Client: The target is the Leucine Rich repeats (2 copies) protein from Rubripirellula obstinata.

Target sequence: MQANVQCVYLRCLPANDNDLRAIGSFHRCEAIDLGGTDISDAGVHHLVGMTNLQYLFLWHTGISDASVDSITNLPQLQILSVYNTAITDHGVKILNRSLPNCLICLEDDRYLFGDYRDSEALNLFLAT

Starting binder sequence: MIELVDDEDGVRRLELRDEDGEVRVTIYIYEDDDGRKDIFVEDDPEDAGRFFRENPDDWEEFLAFIAR

This is the structural model for those sequences.
């Protein structure tokens, strides 16, 4: 029988881009926490096949706007955390438009969900 | 060193010990009736991360275990 991993939390562990090749084979996985790990944009490409992902945490990683296309291809994503990464305001706007049913978590309890914005600071951030 | 310990109600844990035998990282594995696994680290994530960075063979063994 193949591994049937549903949720795996690896926050602050030394997962790197090469390790995500194996993790990306968890096709039934619904939640993964990679915050504070050593991944970059190359690692995110390995996640594209994880079409059951609903919760994806990438905070404090080395990803950038280059990862946005891969992330927007996750059809079931409901929660995405990308704070303290190199993703720019432009990338965040693309993520928000492309994933309208996904709660996008930013630093300091700010978030985007469809047209809803919950923070004056977030609105100023996106306007600049 | 990784040791697999069976707990009650279908919960297992991995205990990773240092050379003094002290448990440094505990990882819980829940498996439901359909064979689905949830894997999470109980300890402070930064402490667990430090242990794995200091013990890369244990990191590789852990990854191999969860990929099975």
């Amino acid at each position: 029988m193949q591994a049937n991993v549903q949720c795996v939390y690896l926050r602050c562990l030394p997962a790197n881009d090469n390790d995500l090749r194996a993790i990306g084979s968890f096709h039934r996985c619904e939640a993964i926490d990679l915050g504070g790990t050593d991944i970059s944009d190359a690692g995110v490409h390995h996640l594209v096949g994880m079409t059951n992902l609903q919760y994806l945490f990438l905070w404090h990683t080395g990803i950038s706007d280059a990862s946005v296309d891969s992330i927007t291809n996750l059809p079931q994503l409901q929660i995405l955390s990308v704070y303290n990464t190199a993703i720019t305001d432009h990338g965040v706007k693309i993520l928000n438009r492309s994933l309208p049913n996904c709660l996008i978590c930013l630093e300091d309890d700010r978030y985007l969900f469809g047209d809803y914005r919950d923070s004056e600071a977030l609105n100023l951030f996106l306007a600049t | 060193m990784i040791e697999l310990v069976d707990d009650e109600d279908g919960v297992r844990r991995l205990e990773l010990r240092d050379e003094d035998g002290e448990v440094r990282v505990t990882i819980y594995i829940y498996e439901d009736d359909d064979g689905r696994k949830d894997i999470f680290v109980e300890d402070d994530p930064e402490d667990a991360g430090r242990f794995f960075r200091e013990n890369p063979d244990d990191w590789e063994e852990f990854l191999a275990f969860i990929a099975r």

Consultant: The structures and effects discussed here come from computer prediction, not measurement, and real binding may differ.

Client: Classify the binder mutant with glycine 49 to glutamate and glutamate 60 to serine: predicted to enhance affinity, reduce it, or neither?

Consultant: Predicted to reduce it, so the starting design remains the running best. Gly49, in the binder's first helix, skims the target's Cys12, Leu13 and Pro14, while Glu60 has no lasting contact. The mutant cannot be placed reliably on the target. Glutamate may crowd that loop, though neither mutation is tested alone.

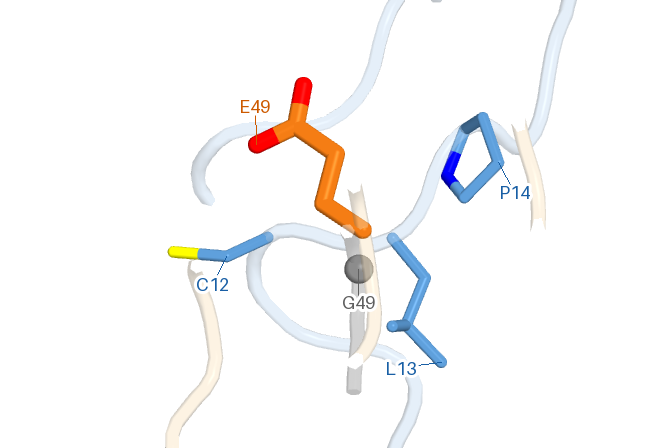
Glycine 49 to glutamate beside the target's Cys12, Leu13 and Pro14, with the old side chain gray, the new one orange and target residues blue. In every panel, a dashed line is a polar contact in that particular model; the description keeps to bonds found in a majority of the models.

Client: Do isoleucine 39 to arginine and arginine 68 to lysine strengthen predicted binding?

Consultant: No, predicted binding weakens. Ile39, on the binder's fourth strand, rests against the target's Val5 and forms backbone hydrogen bonds with its Cys7 and Tyr9. The binder's Arg68 only grazes the target's Ala3. The mutant's placement is uncertain, perhaps because a charge suits the nonpolar site at 39 poorly.

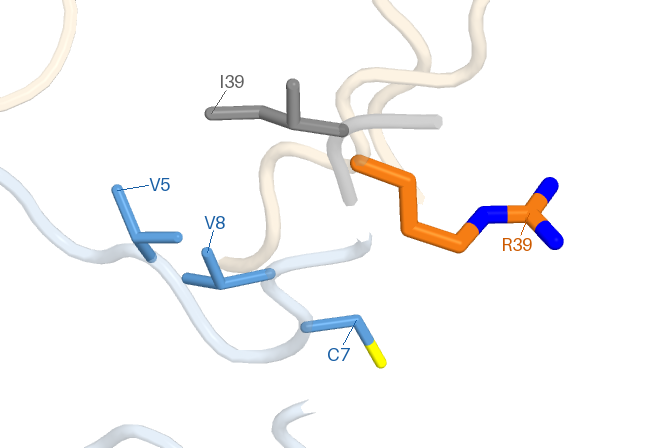
Isoleucine 39 to arginine, with the target's Val5, Cys7 and Val8.

Client: True or false: isoleucine 66 to tryptophan is expected to favor binding over the running best.

Consultant: False; it is expected to disfavor binding. Ile66, in the binder's second helix, lies against the target's Phe26. With tryptophan, no dependable complex emerges. Both residues are hydrophobic, so bulk or shape is the likely problem.

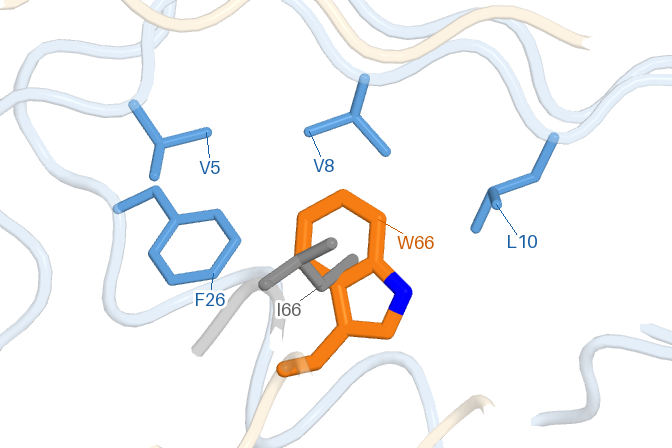
Isoleucine 66 to tryptophan among the target's Val5, Val8, Leu10 and Phe26.

Client: Would the mutant with isoleucine 39 to valine and glycine 49 to tyrosine be preferred over the running best?

Consultant: No, the running best is predicted to bind better. The mutant finds no clear position. Valine offers less surface to the target's Val5, and tyrosine may not fit beside its Cys12 to Pro14 loop. Either could be responsible.

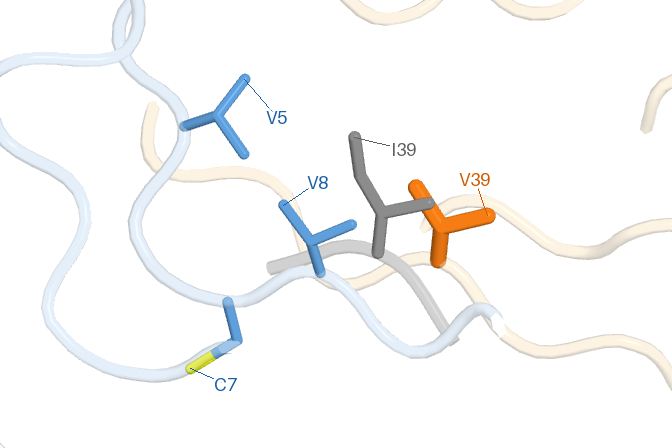
Isoleucine 39 to valine, with the target's Val5, Cys7 and Val8.

Client: How would you classify tryptophan 59 to valine?

Consultant: Strongly affinity-reducing, by prediction. Trp59, in the binder's second helix, covers the target's Leu13, Pro14, Ala15 and Asp19, and hydrogen-bonds to that aspartate. Valine has neither the broad ring nor a side-chain donor, which probably explains why the mutant has no credible placement.

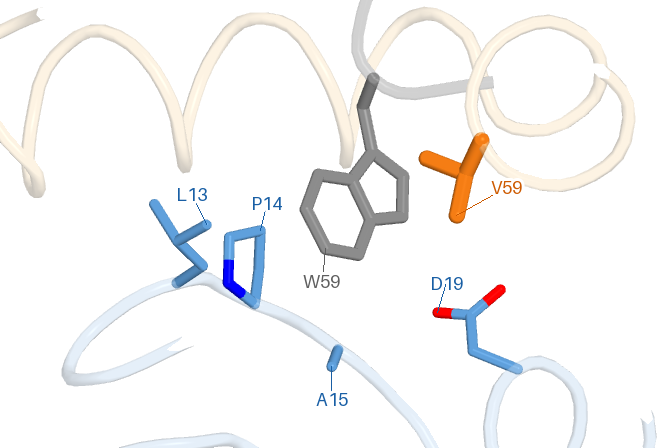
Tryptophan 59 to valine, facing the target's Leu13, Pro14, Ala15 and Asp19.

Client: Do aspartate 38 to lysine and valine 41 to proline tighten predicted binding?

Consultant: Yes, predicted binding strengthens, and this becomes the running best. Both lie on the binder's fourth strand. Lys38 keeps the aspartate's contact with the target's Cys7, and Pro41 settles against the target's Tyr9, which valine only brushed. That closer fit or the reversed charge could help.

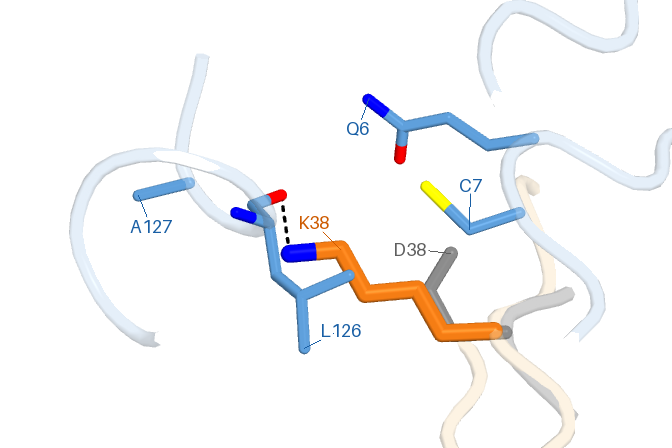
Aspartate 38 to lysine near the target's Gln6, Cys7, Leu126 and Ala127, with the old binder overlaid on the new pose.

Client: True or false: lysine 38 to isoleucine with phenylalanine 40 to isoleucine should favor binding.

Consultant: False; the prediction is weaker binding. Ile38 now makes backbone hydrogen bonds with the target's Cys7 and Tyr9, and residue 40 leaves the target's Tyr9 for its Leu13. The binder's strand seems to have slipped into a less favorable register.

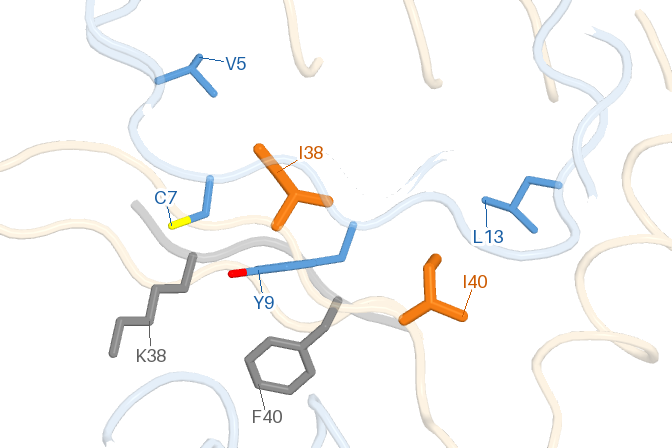
Lysine 38 to isoleucine and phenylalanine 40 to isoleucine near the target's Val5, Cys7, Tyr9 and Leu13, with the old binder overlaid on the new pose.

Client: Would alanine 67 to threonine be preferred over the running best?

Consultant: Yes, it is predicted to bind better and is carried forward. Ala67, late in the binder's second helix, hardly reaches the target. Threonine nestles against the target's Ala22, Ile23 and Phe26, apparently filling a small gap. The binder's Leu63 also gains contact with the target's Ile23, and Lys38 with its Leu126.

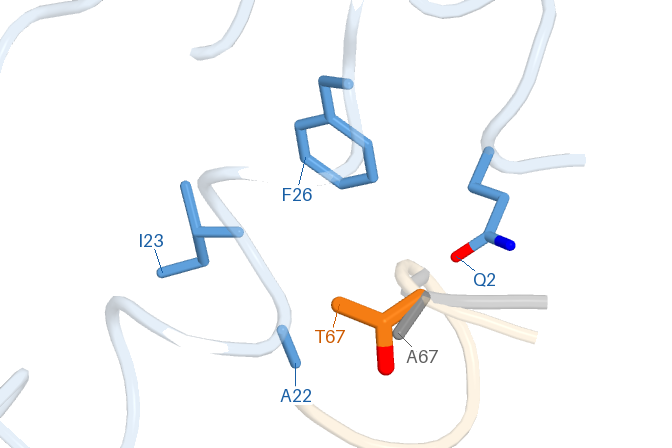
Alanine 67 to threonine, with the target's Gln2, Ala22, Ile23 and Phe26.

Client: Classify lysine 38 to valine combined with proline 41 to valine.

Consultant: Predicted to reduce affinity sharply. In the running best, Lys38 reaches the target's Phe125 and Leu126 and hydrogen-bonds to their backbone. Val38 touches only the target's Cys7 and Tyr9, while Val41 loses proline's close fit to Tyr9. Both losses plausibly matter.

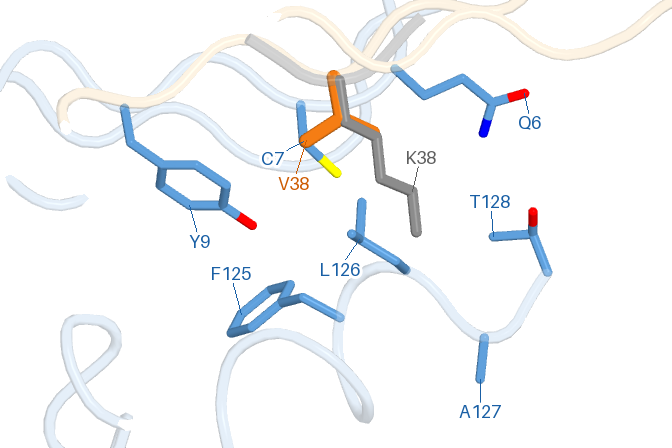
Lysine 38 to valine, with target residues including Cys7, Tyr9, Phe125 and Leu126.

Client: Do glycine 35 to tyrosine and phenylalanine 65 to tryptophan strengthen modelled binding?

Consultant: No, modelled binding becomes much weaker. Gly35, on the binder's fourth strand, has a backbone hydrogen bond to the target's Asn4, which tyrosine scarcely touches. In the second helix, Trp65 loses phenylalanine's contact with the target's Met1. The binder's Arg36 also loses a salt bridge to the target's Glu30, so the larger rings may unsettle this whole end.

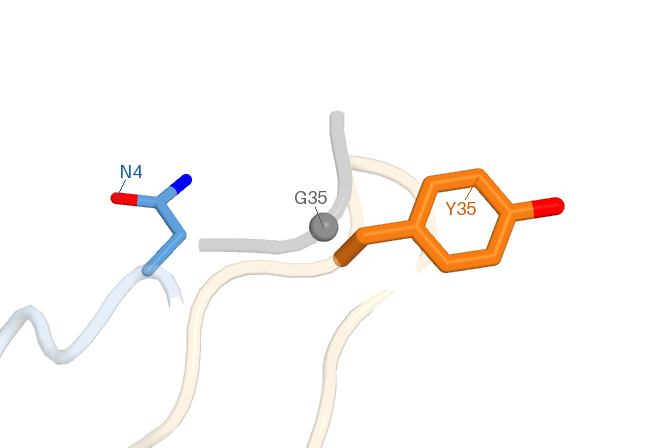
Glycine 35 to tyrosine beside the target's Asn4.

Client: True or false: arginine 12 to methionine, isoleucine 39 to leucine, proline 45 to histidine and phenylalanine 52 to asparagine together should favor binding.

Consultant: False; they are predicted to disfavor it heavily. The binder's Arg12 is peripheral, but Ile39 contacts the target's Val5 and Val8. In the binder's first helix, Pro45 meets the target's Arg11 and Cys12, and Phe52 covers its Leu13 and Pro14. Disturbing these nonpolar side chains together may be why no trustworthy complex appears.

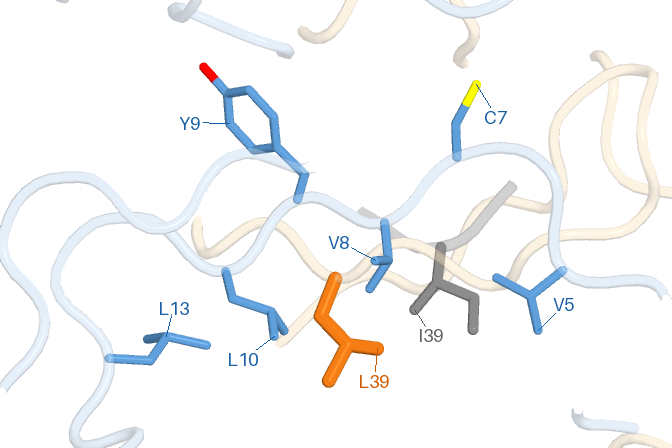
Isoleucine 39 to leucine near the target's Val5, Val8 and Leu10, with the mutant overlaid on the earlier design's pose.

Client: Would proline 41 to phenylalanine with arginine 53 to tyrosine be preferred over the running best?

Consultant: No, the running best is predicted to bind far better. The binder's Pro41 fits against the target's Tyr9, and Arg53, in the first helix, leans on the target's Pro14 and forms a salt bridge with the target's Asp38. The mutant's position is unresolved. Tyrosine cannot supply that charge, and phenylalanine may be too large at 41.

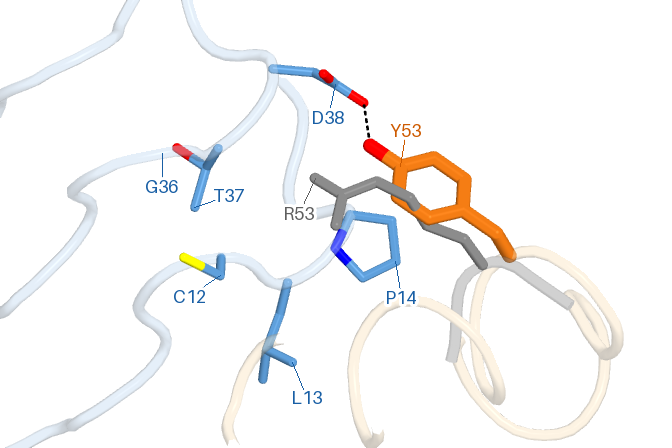
Arginine 53 to tyrosine, with target residues including Pro14, Gly36 and Asp38.

Client: How do you classify arginine 36 to glutamate plus isoleucine 39 to valine?

Consultant: As greatly reducing predicted affinity. The binder's Arg36 touches the target's Gln6 and pairs with its Glu30, which glutamate might repel. Valine also trims the side chain facing the target's Val5 and Val8. Without a reliable structure for the mutant, both explanations are tentative.

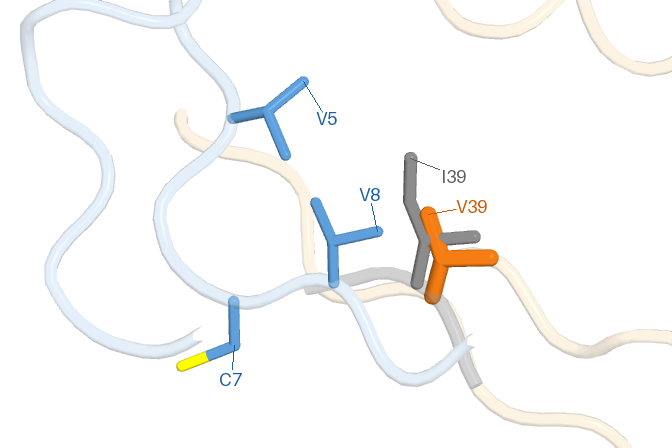
Isoleucine 39 to valine, next to the target's Val5, Cys7 and Val8.

Client: Do aspartate 33 to lysine and lysine 37 to tyrosine strengthen predicted binding?

Consultant: Yes, predicted binding is stronger, giving a new running best. Binder loop residue 33 has no persistent contact either way. Tyr37 keeps the backbone hydrogen bonds to the target's Asn4, Gln6 and Cys7, and lies against its Asn4 as well as Met1. The ring is a plausible contributor, though the charge change at 33 could matter too.

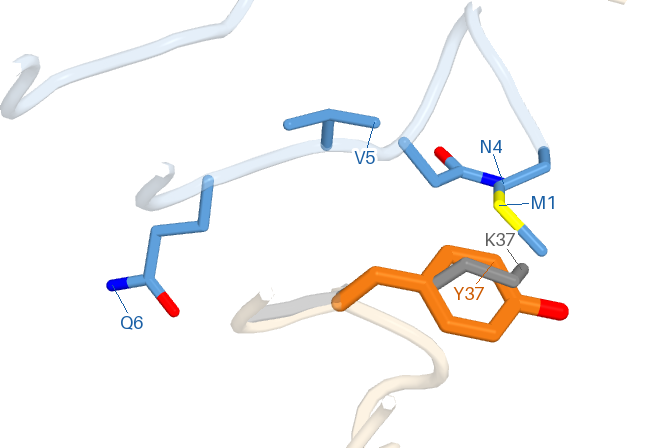
Lysine 37 to tyrosine, with the target's Met1, Asn4, Val5 and Gln6.

Client: True or false: aspartate 44 to phenylalanine, arginine 53 to lysine, leucine 63 to glutamate and isoleucine 66 to methionine together should favor binding.

Consultant: False; binding is expected to be far weaker, and the mutant has no convincing placement. The binder's Asp44 and Arg53 form salt bridges with the target's Arg117 and Asp38, respectively. Leu63 lies on the target's Asp19 and Ile23, and Ile66 on its Phe26. Removing the charge at 44 and putting an acid beside Asp19 both look costly, but the blame cannot be divided.

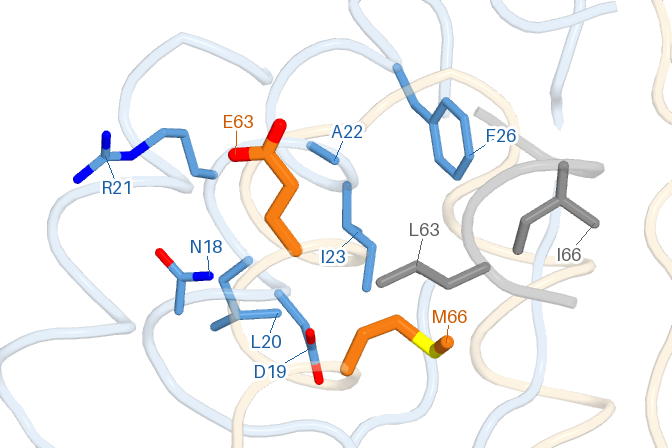
Isoleucine 66 to methionine and leucine 63 to glutamate near the target's Asp19, Ile23 and Phe26, with the mutant overlaid on the earlier design's pose.

Client: Would arginine 53 to isoleucine with threonine 67 to glutamine be preferred over the running best?

Consultant: No, predicted binding is much better for the running best. The mutant cannot be positioned with any certainty. Isoleucine cannot pair with the target's Asp38, and glutamine may be too long and polar for threonine's niche by the target's Ala22 and Phe26.

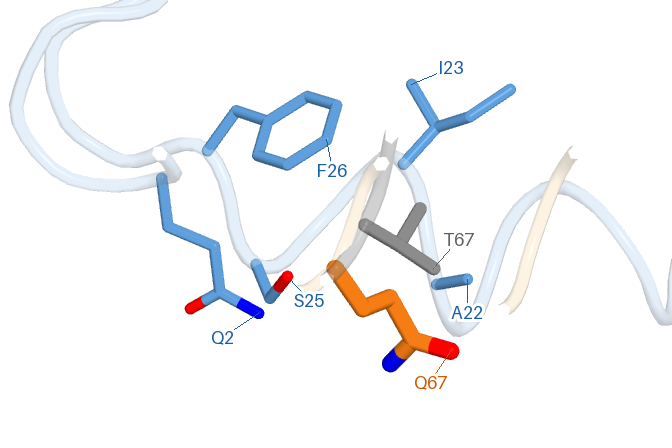
Threonine 67 to glutamine, with target residues including Ala22, Ile23 and Phe26.

Client: Classify phenylalanine 40 to valine.

Consultant: Neutral in predicted affinity, so the running best stays. The binder's Phe40 touches the target's Tyr9, Tyr116 and Leu122. Valine keeps both tyrosines and gives up Leu122, suggesting the ring is dispensable.

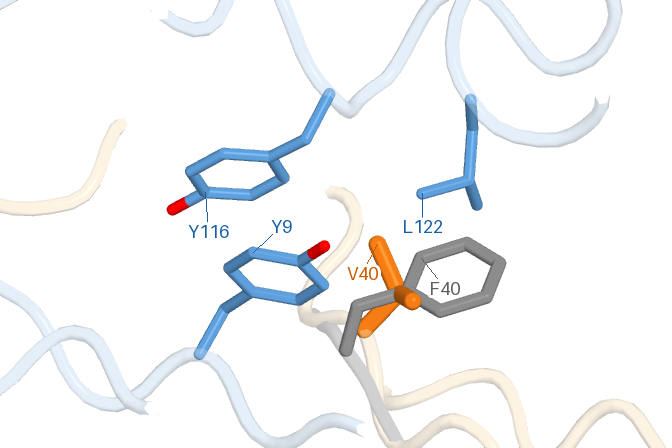
Phenylalanine 40 to valine, with the target's Tyr9, Tyr116 and Leu122.

Client: Do aspartate 9 to proline, aspartate 32 to asparagine, arginine 36 to asparagine and phenylalanine 40 to valine strengthen predicted binding?

Consultant: Yes, predicted binding improves, and all four are carried forward. The binder's Pro9 stays clear of the target. Asn32, on the third strand, meets the target's Phe125, Leu126 and Thr128, which aspartate did not. Asn36 adds the target's Phe125, and Val40 trades its Leu122 for Arg117. The binder's Val11 and Tyr30 also reach the target's C-terminal helix. Since Val40 alone is neutral, the gain may come from uncharged residues letting the binder's sheet settle on that hydrophobic helix.

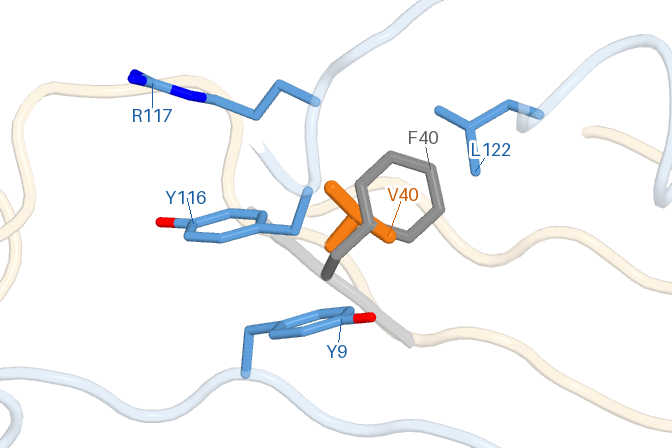
Phenylalanine 40 to valine, with the target's Tyr9, Tyr116, Arg117 and Leu122.

Client: True or false: phenylalanine 65 to tryptophan should favor binding over the running best.

Consultant: False; it is predicted to disfavor binding. Trp65 still touches the target's Met1, but the binder's neighboring Ile66 no longer does. As when it was paired with Tyr35, the larger ring seems to fit this corner less well.

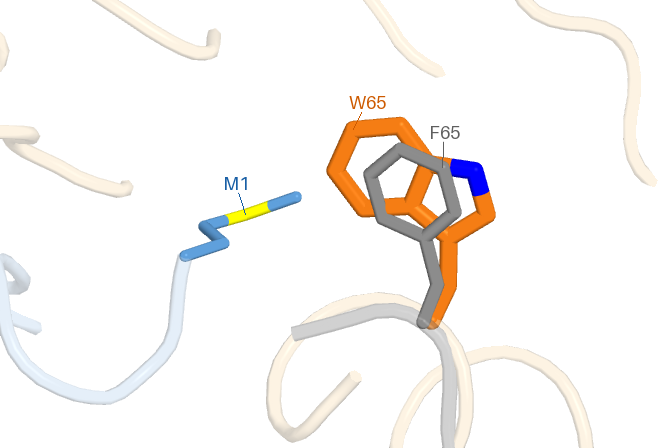
Phenylalanine 65 to tryptophan beside the target's Met1.

Client: Which design is best overall?

Consultant: The one carrying Pro9, Asn32, Lys33, Asn36, Tyr37, Lys38, Val40, Pro41 and Thr67. It is predicted to bind far better than the starting design, with a confidently modelled interface.

Its sequence: MIELVDDEPGVRRLELRDEDGEVRVTIYIYENKDGNYKIVPEDDPEDAGRFFRENPDDWEEFLAFITR

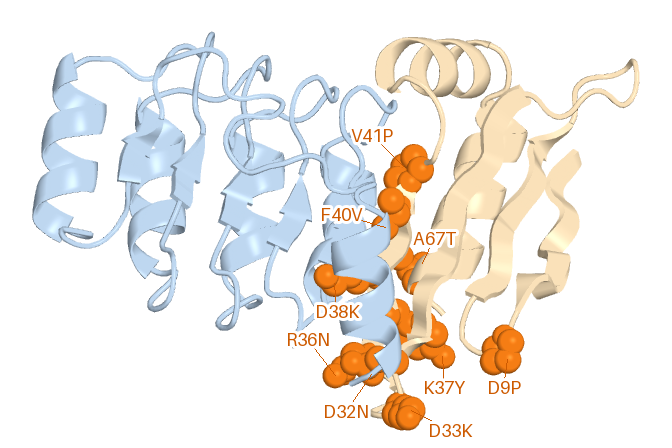
The whole final complex, with the target pale blue, the binder pale orange and side chains that differ from the start as orange spheres.

Client: What does this target want from a binder?

Consultant: The predictions favor a strand whose backbone, at binder positions 37 and 39, pairs with the target's Asn4, Gln6, Cys7 and Tyr9. Along it they favor tyrosine at 37, a long lysine at 38, isoleucine at 39 and a compact proline at 41, while 40 accepts phenylalanine or valine. Uncharged residues at 32 and 36 appear to suit the target's Phe125 region. Most of these preferences come from combined mutations, so they are less certain.

In the binder's helices, single mutations support tryptophan at 59 for the target's Leu13 to Asp19 surface, and phenylalanine at 65 for its Met1. They also support modest side chains, Ile66 and Thr67, against the target's Phe26. The best design retains nonpolar Pro45, Phe52, Phe62 and Leu63, with Arg53 paired to the target's Asp38.

The predictions argue against shrinking Trp59 or putting tryptophan at 65 or 66. More tentatively, they discourage enlarging Gly35 or Gly49, placing an acid at 36 or 63, and replacing Lys38, Ile39 or Arg53.